Engineer: This site on the ASCH domain-containing protein mixes exposed rings and small hydrophobic groups with acidic side chains and open backbone. How does a nanobody cover the greasy parts while satisfying the polar ones?

Target sequence: MFHHLKILPEHFIPVLEGVKLAELRKNDRNYQVGDILVLCEWNGEYTGEACEREVVHVADVGSYLPGYVLLSMRVANEADNIPSK

Starting nanobody: QLQLVESGGGLVQAGGSLRLSCTASGFSGTMGWFRQGPGKEREFVASILVRSGFTYYADSVKGRFTISRDNAKNTLYLQMNSLKSEDTAVYYCAASRRLRLFNADGYDYWGKGTRVTVSS

Predicted structure:
């Protein structure tokens, strides 16, 4: 399943760089392992940038923050739509 | 080699409809349509994220234009309804290896364009 999510620039850039490997989200989407997060950079309006990440683990953090999950994620390795070289 | 070839342009009366096609091979990033009117800068029209099917539209065309893709035919479409004289432009098909909603600088591959003229 694909989930289209808004993400602030300060969090989007570390995701692109491979430094930020997790997303803390309200579980209003019933996230599952294998789902794809489409993270669209947004600072009150879309900036035009986005990336995809695959959910590899879902941690229920409700004892700390009710209704939330911590989504561990990795680069989604699907077939390229345009050859890289 | 990646090639983007547009077709379907022409002359149409205001209020009419036209469907543009773009043939492209080998694809899972972003495809989009841009246009350039007389004496104007190139502007974004619509885009689609190929894997997810997420679409994004310029405000000026939202509700009138529909972007879509036929994966089996490797063809991108732009269905243009309720056309206005201000839609007159050369329309360009474009593609990016990365996920881009509207930023022209992020599109790496461009067609040569197809002309659309909307008469009153």
């Amino acid at each position: 399943m694909f989930h289209h999510l808004k993400i602030l620039p300060e969090h989007f850039i570390p995701v692109l760089e491979g430094v930020k490997l997790a997303e803390l989200r309200k579980n209003d989407r019933n996230y599952q392992v294998g789902d794809i997060l489409v993270l669209c950079e947004w600072n009150g309006e879309y900036t035009g940038e986005a990336c995809e990440r695959e959910v590899v683990h879902v941690a229920d953090v409700g004892s700390y923050l009710p209704g939330y999950v911590l989504l561990s994620m990795r680069v989604a390795n699907e077939a390229d739509n345009i050859p890289s070289k | 080699q990646l090639q983007l070839v547009e077709s379907g342009g022409g002359l149409v009366q205001a209020g009419g409809s036209l469907r543009l096609s773009c043939t492209a091979s080998g694809f899972s990033g972003t495809m989009g349509w841009f246009r350039q009117g007389p004496g104007k800068e190139r502007e974004f029209v619509a885009s689609i994220l190929v894997r997810s099917g997420f679409t994004y539209y310029a405000d000026s065309v939202k509700g009138r234009f529909t972007i879509s893709r036929d994966n089996a035919k490797n063809t991108l479409y732009l269905q243009m309804n309720s056309l206005k004289s201000e839609d007159t432009a050369v329309y360009y098909c474009a593609a990016s290896r990365r996920l881009r909603l509207f930023n022209a600088d992020g599109y790496d591959y461009w067609g040569k364009g197809t002309r659309v003229t909307v008469s009153s």

Analyst: The structures and outcomes here are computed, not measured, and may be mistaken. Numbering is sequential along each chain, with no antibody scheme. Initially, binder R51, S52 and F54 sit around target F2 and H4, while binder residues 99 to 102 run along the target between Y46 and E52.

Engineer: With that design as the baseline, what does S96M do?

Analyst: Predicted affinity is essentially unchanged. Neither serine nor the longer, greasier methionine keeps a contact with the target. Binder N103 picks up packing on target G48, but the baseline stays.

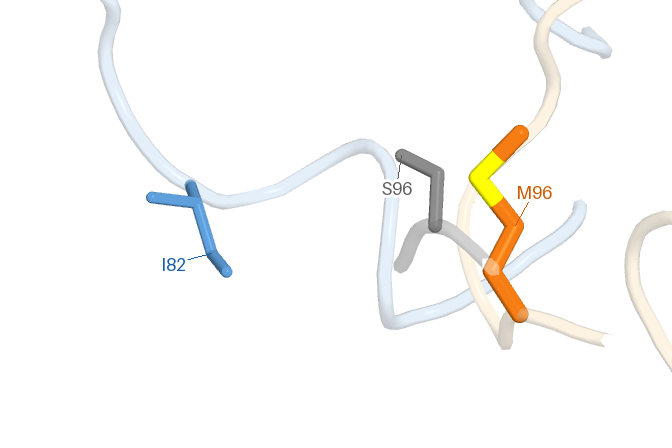
S96M is shown near target I82, with the old side chain gray, the new one orange and the target blue. Each close-up shows one of several predicted models, with close polar atoms joined by dashes; the text follows the consensus of the predictions, so the two can differ.

Engineer: What about G26T+R97V?

Analyst: It comes out level in the prediction. Binder G26 only grazes target N81 and P83, and R97 rests on target I82. Neither replacement keeps those contacts, which suggests they contribute little. Neither is carried forward.

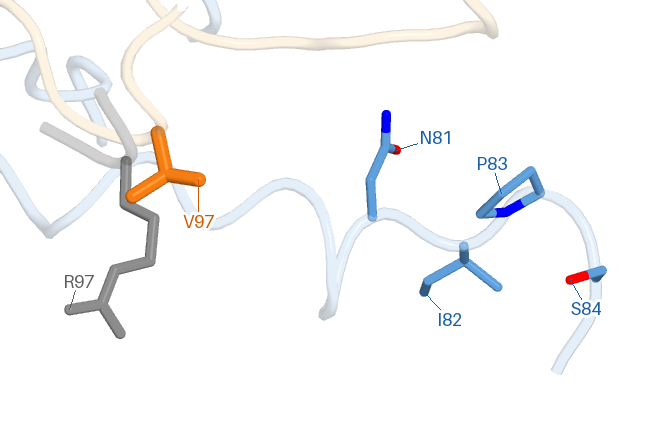
R97V is shown with target N81, I82, P83 and S84.

Engineer: And G29Y+F54P?

Analyst: Predicted affinity falls sharply. Binder G29 has no lasting contact, while F54 lies against target H4, and the variant cannot be placed reliably. Proline removes a ring and constrains the backbone, and tyrosine adds bulk, so either could be responsible.

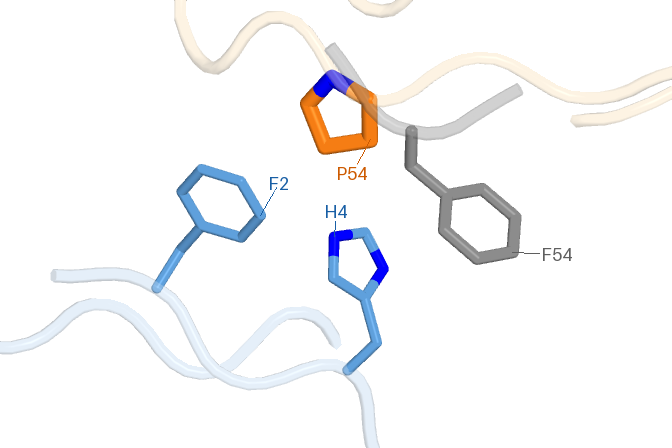
F54P is shown with target F2 and H4.

Engineer: How does A95L fare?

Analyst: It is about as likely to bind, by the model. Neither alanine nor leucine engages the target here, so the extra hydrophobic surface apparently adds nothing. The starting design remains the baseline.

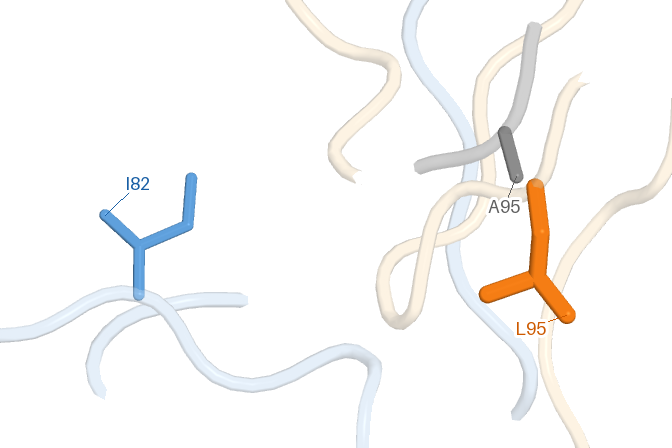
A95L is shown near target I82.

Engineer: What happens with S52R+R98G?

Analyst: It comes out far behind in the prediction, with no dependable pose. Binder S52 touches target F2 and hydrogen-bonds to H4, whereas R98 has no steady partner. Arginine may crowd the serine's space, or glycine may loosen its loop; the pair cannot tell us which.

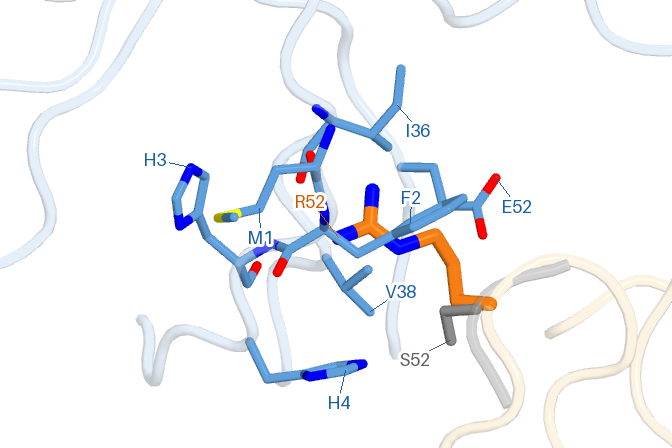
S52R is overlaid on the baseline pose, near target F2, H4, V38 and E52.

Engineer: And G29S?

Analyst: Predicted affinity rises, making this the new baseline. Neither glycine nor serine holds a target contact at this stage, so direct contacts do not explain it. The pose shifts, perhaps because serine restricts a backbone that glycine leaves flexible.

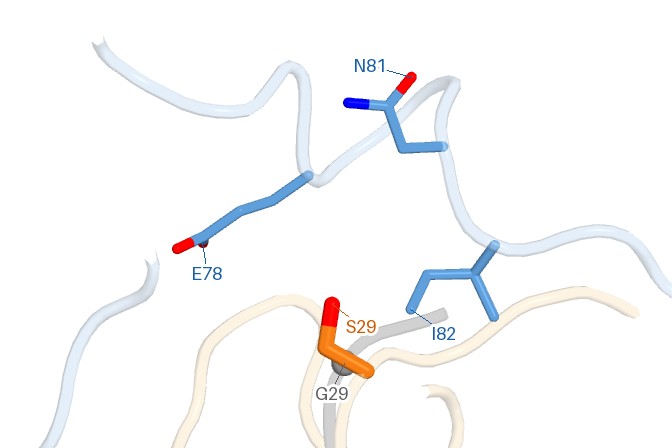
G29S is shown with target E78, N81 and I82.

Engineer: What does F27M+S52G do on that background?

Analyst: Predicted affinity holds steady, and so does the baseline. Binder position 27 has no stable contact either way. Glycine at 52 loses the hydrogen bond to target H4 and only brushes F2. Elsewhere, binder R98 bonds to the target A79 backbone and L101 reaches target C40, while R100 stops packing on target E49. The serine hydroxyl seems dispensable.

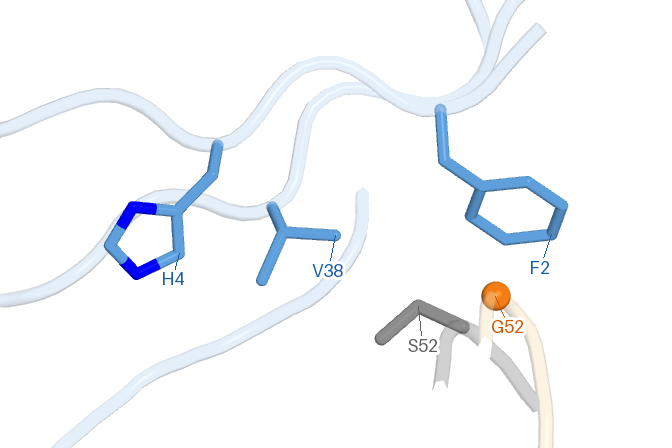
S52G is shown with target F2, H4 and V38.

Engineer: How about S52A+L99F?

Analyst: This variant comes out ahead in the prediction, and both substitutions are kept. Alanine still touches target F2 but gives up the H4 bond. Phenylalanine retains leucine's packing on target A50, C51 and E52, extends to N77 and D80, and makes a backbone hydrogen bond with A50. The pose shifts, spreading binder F54 onto target F2, H3 and V38, although binder L101 leaves target Y46 and N103 loses a bond to target E49. Broader packing may explain the gain, but neither substitution can be credited alone.

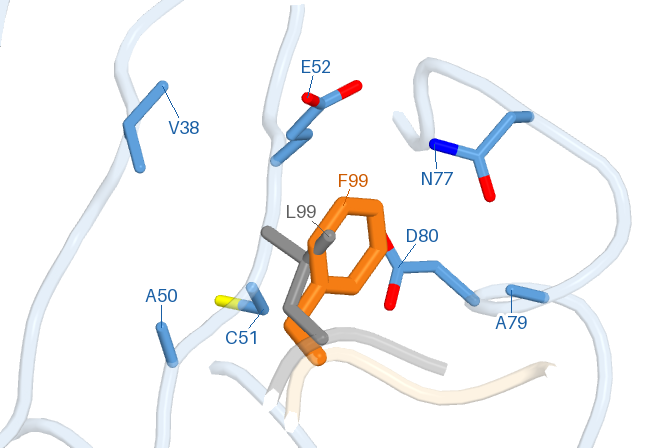
L99F is shown with target A50, C51, E52, N77 and D80.

Engineer: What about F102M?

Analyst: It is much less likely to bind, by the model. Binder F102 covers target Y46, T47 and G48, while methionine reaches only Y46, and binder F54 also loses target H3. This loop appears to need a broad, flat ring, which a flexible hydrophobic chain cannot imitate.

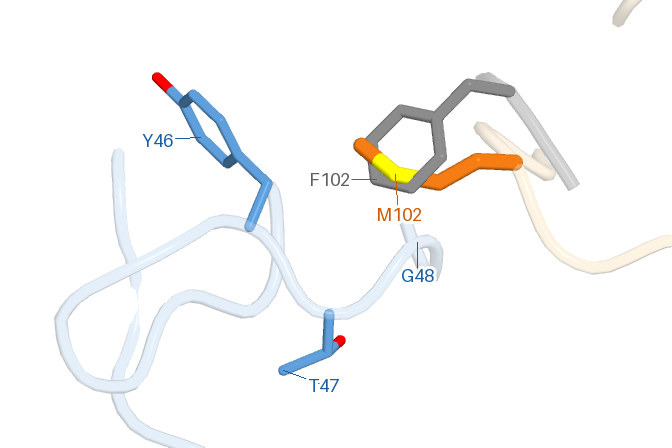
F102M is shown with target Y46, T47 and G48.

Engineer: And F54D+R97K?

Analyst: Predicted affinity decreases greatly, and no reliable pose emerges. Binder F54 spans target F2, H3, H4 and V38, while R97 merely skims target A79. A carboxylate on that largely nonpolar patch is the likelier cause, though it is not isolated.

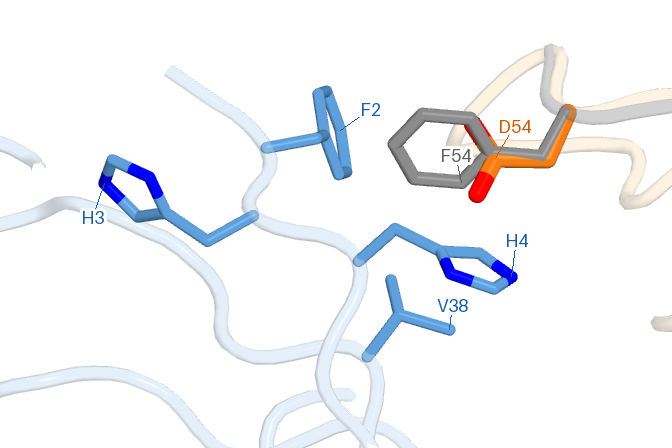
F54D is overlaid on the baseline pose, with target F2, H3, H4 and V38.

Engineer: Where does A52F+F99H land?

Analyst: Far behind in the prediction. Binder A52 sits against target F2, and F99 covers target A50 to E52, N77 and D80; the variant's contacts are too uncertain to read. Added bulk at 52, a more polar ring at 99, or both could be at fault.

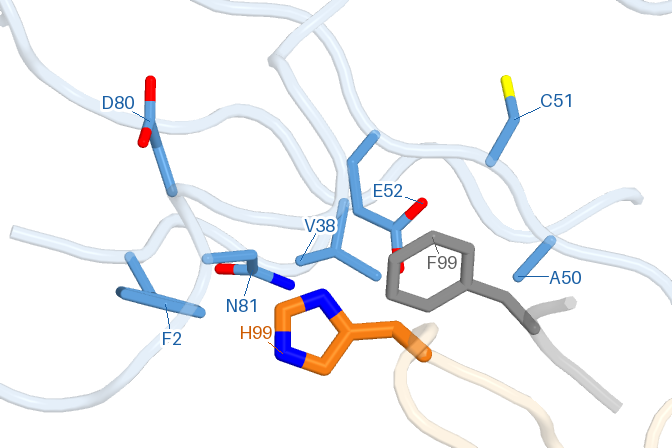
F99H is shown with target A50, C51, E52 and D80.

Engineer: What does F54Y+F102Q give?

Analyst: A steep fall in predicted affinity, without a trustworthy pose. Tyrosine adds a hydroxyl to the ring beside target F2 and V38, and glutamine removes the ring over target Y46 to G48. Given F102M, the latter could suffice, so tyrosine's own effect is unresolved.

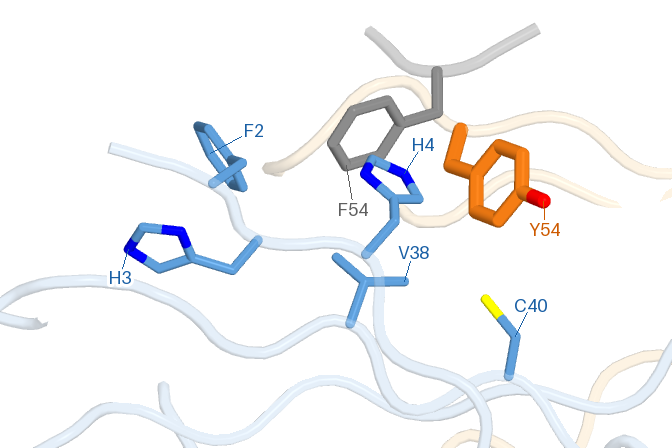
F54Y is shown with target F2, H3, H4, V38 and C40.

Engineer: And S29H+F102T?

Analyst: By the model, it is far less likely to bind, and its placement is uncertain. Binder S29 only lightly meets target N77 and A79, whereas F102 covers the target's Y46 loop. Threonine is probably too small to do the same, though histidine may also interfere.

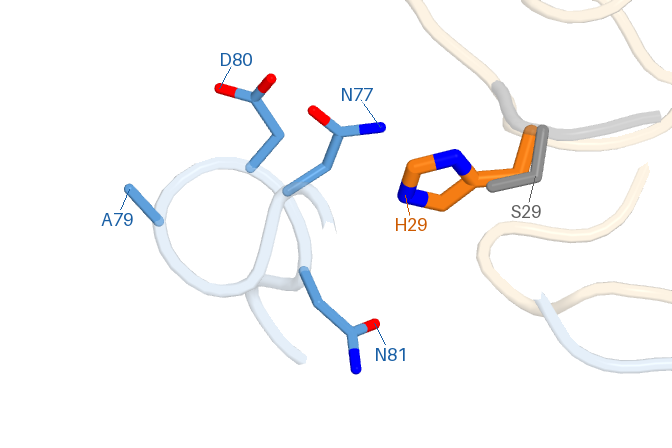
S29H is shown with target N77, A79, D80 and N81.

Engineer: How does R51K+F99I compare?

Analyst: Predicted affinity barely moves, so the baseline stands. Lysine packs on target F2 as arginine does. Isoleucine keeps target A50, C51 and E52 but loses N77, D80 and the A50 backbone bond. Binder N103 gains target G48 and E49, while R100 loses its E49 packing. A ring at 99 seems optional.

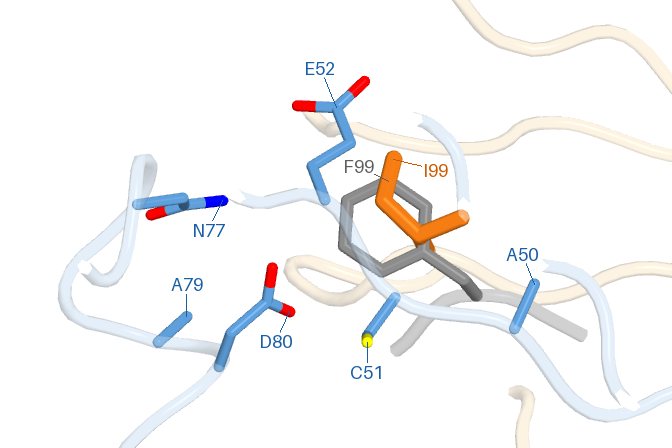
F99I is shown with target A50, C51, E52, N77 and D80.

Engineer: What about R51I?

Analyst: Predicted affinity falls a long way. Binder R51 lies against target F2, and with isoleucine no convincing complex forms. Since lysine is tolerated in the preceding pair, the position probably needs length and positive charge, which would suit nearby target E52.

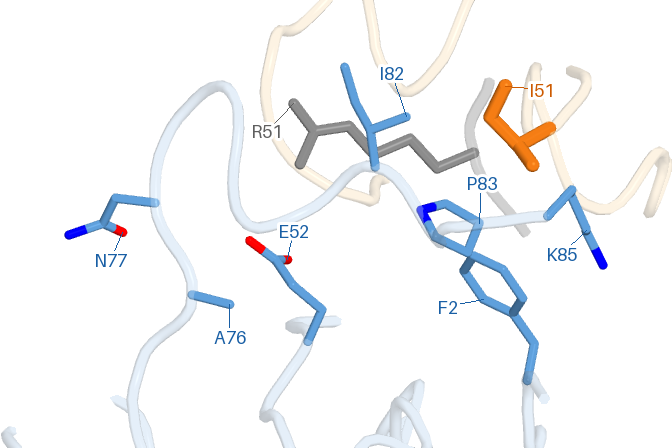
R51I is shown with target F2, E52, A76 and N77.

Engineer: And A52F+F99I?

Analyst: It comes out well behind in the prediction, a large loss. Isoleucine again packs only on target A50 to E52. Phenylalanine at 52 adds target I36, V38 and E52 to alanine's F2 contact, but binder R51 loses target F2 and F54 loses target H3. Because F99I is tolerated alongside R51K, the likely problem is the new ring displacing its neighbours.

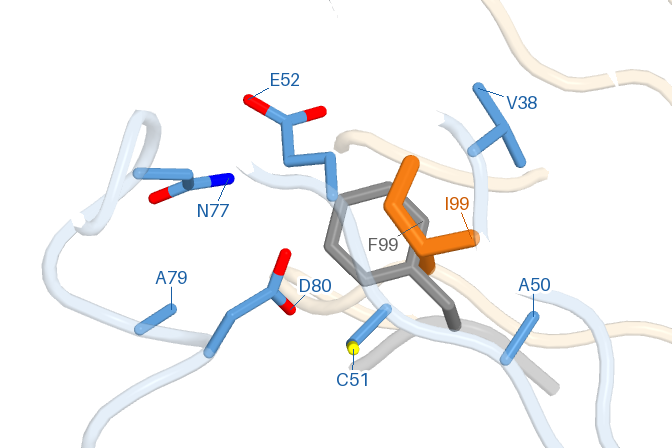
F99I is shown with target V38, A50, C51 and E52.

Engineer: What happens with F99L+R100T?

Analyst: Predicted affinity increases, and the pair joins the baseline. Leucine keeps the packing on target A50, C51 and E52; it gives up the ring's wider reach and the A50 bond, but gains a backbone hydrogen bond to D80. Threonine trades arginine's salt bridge with target E49 for hydrogen bonds to E49 and the G48 backbone, and binder N103 engages both residues too. That close polar network may be the benefit, though the substitutions are not separated.

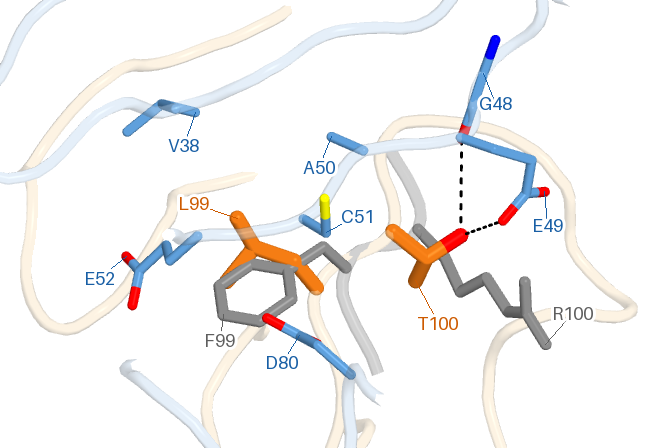
F99L+R100T is shown with target G48 through E52 and D80.

Engineer: How about R51N+L101N?

Analyst: It is much less likely to bind, by the model, and has no settled pose. In this baseline, binder R51 touches target F2, forms a salt bridge with E52 and bonds to the A76 backbone. Binder L101 packs on target C40, G48 and A50, pairing backbones with G48. Short, neutral, polar asparagine seems poorly suited to either role.

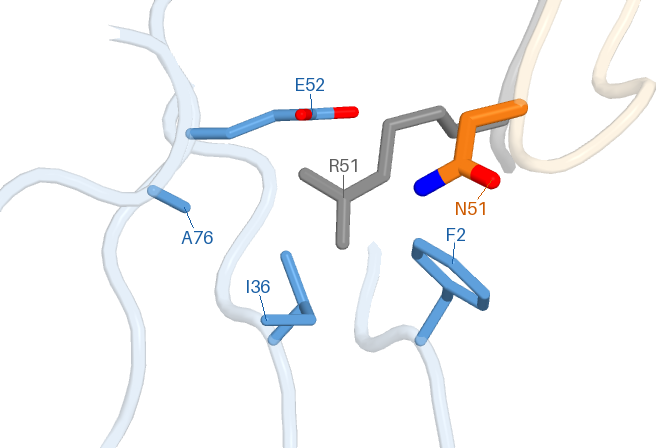
R51N is overlaid on the baseline pose, with target F2, I36, E52 and A76.

Engineer: And L99Y?

Analyst: Predicted affinity decreases, so leucine stays. Tyrosine keeps target A50, C51 and E52, reaches N81, and hydrogen-bonds to E52 and, through its backbone, A50. However, the D80 bond disappears and binder L101 leaves target C40. Since phenylalanine is accommodated earlier, the hydroxyl or the changed neighbour at 100 may make this ring fit less well.

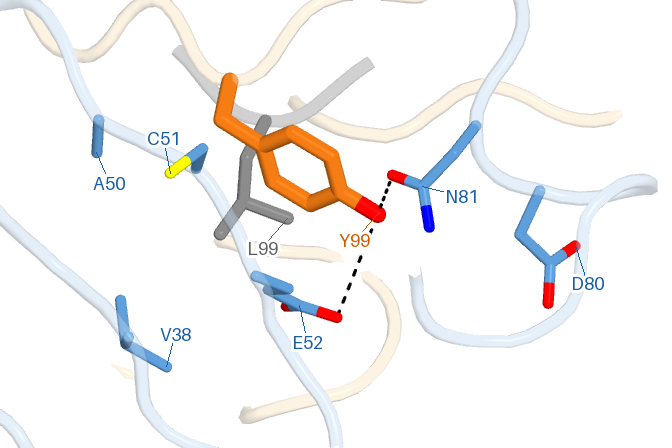
L99Y is shown with target A50, C51, E52, D80 and N81.

Engineer: Which design is best overall?

Analyst: The one carrying G29S+S52A+R100T, with position 99 back at leucine. It comes out far ahead of the start in the prediction, with a confidently modelled interface in which binder S29 now hydrogen-bonds to target N77.

Final sequence: QLQLVESGGGLVQAGGSLRLSCTASGFSSTMGWFRQGPGKEREFVASILVRAGFTYYADSVKGRFTISRDNAKNTLYLQMNSLKSEDTAVYYCAASRRLTLFNADGYDYWGKGTRVTVSS

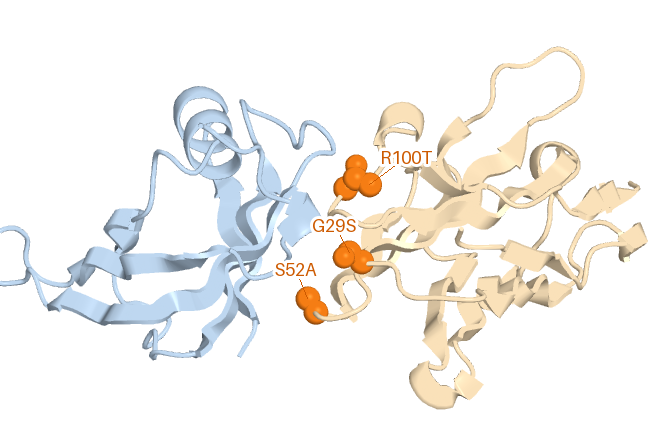
The whole final complex is shown with the target pale blue, the binder pale orange and the side chains that differ from the start as orange spheres.

Engineer: So what does this target want from a binder?

Analyst: Around target F2 and H4, the predictions favor a long, positive side chain at binder position 51, a small one at 52 and phenylalanine at 54, although the evidence for 52 and 54 comes from paired substitutions. Along target Y46 to E52, they favor a hydrophobic residue such as leucine at binder 99, hydrogen-bonding threonine at 100 and asparagine at 103, leucine at 101 and a phenylalanine ring at 102. Serine is preferred to glycine at 29. They argue against bulk at 52, tyrosine at 99, short neutral residues at 51, and removing the ring at 102 or, less certainly, at 54.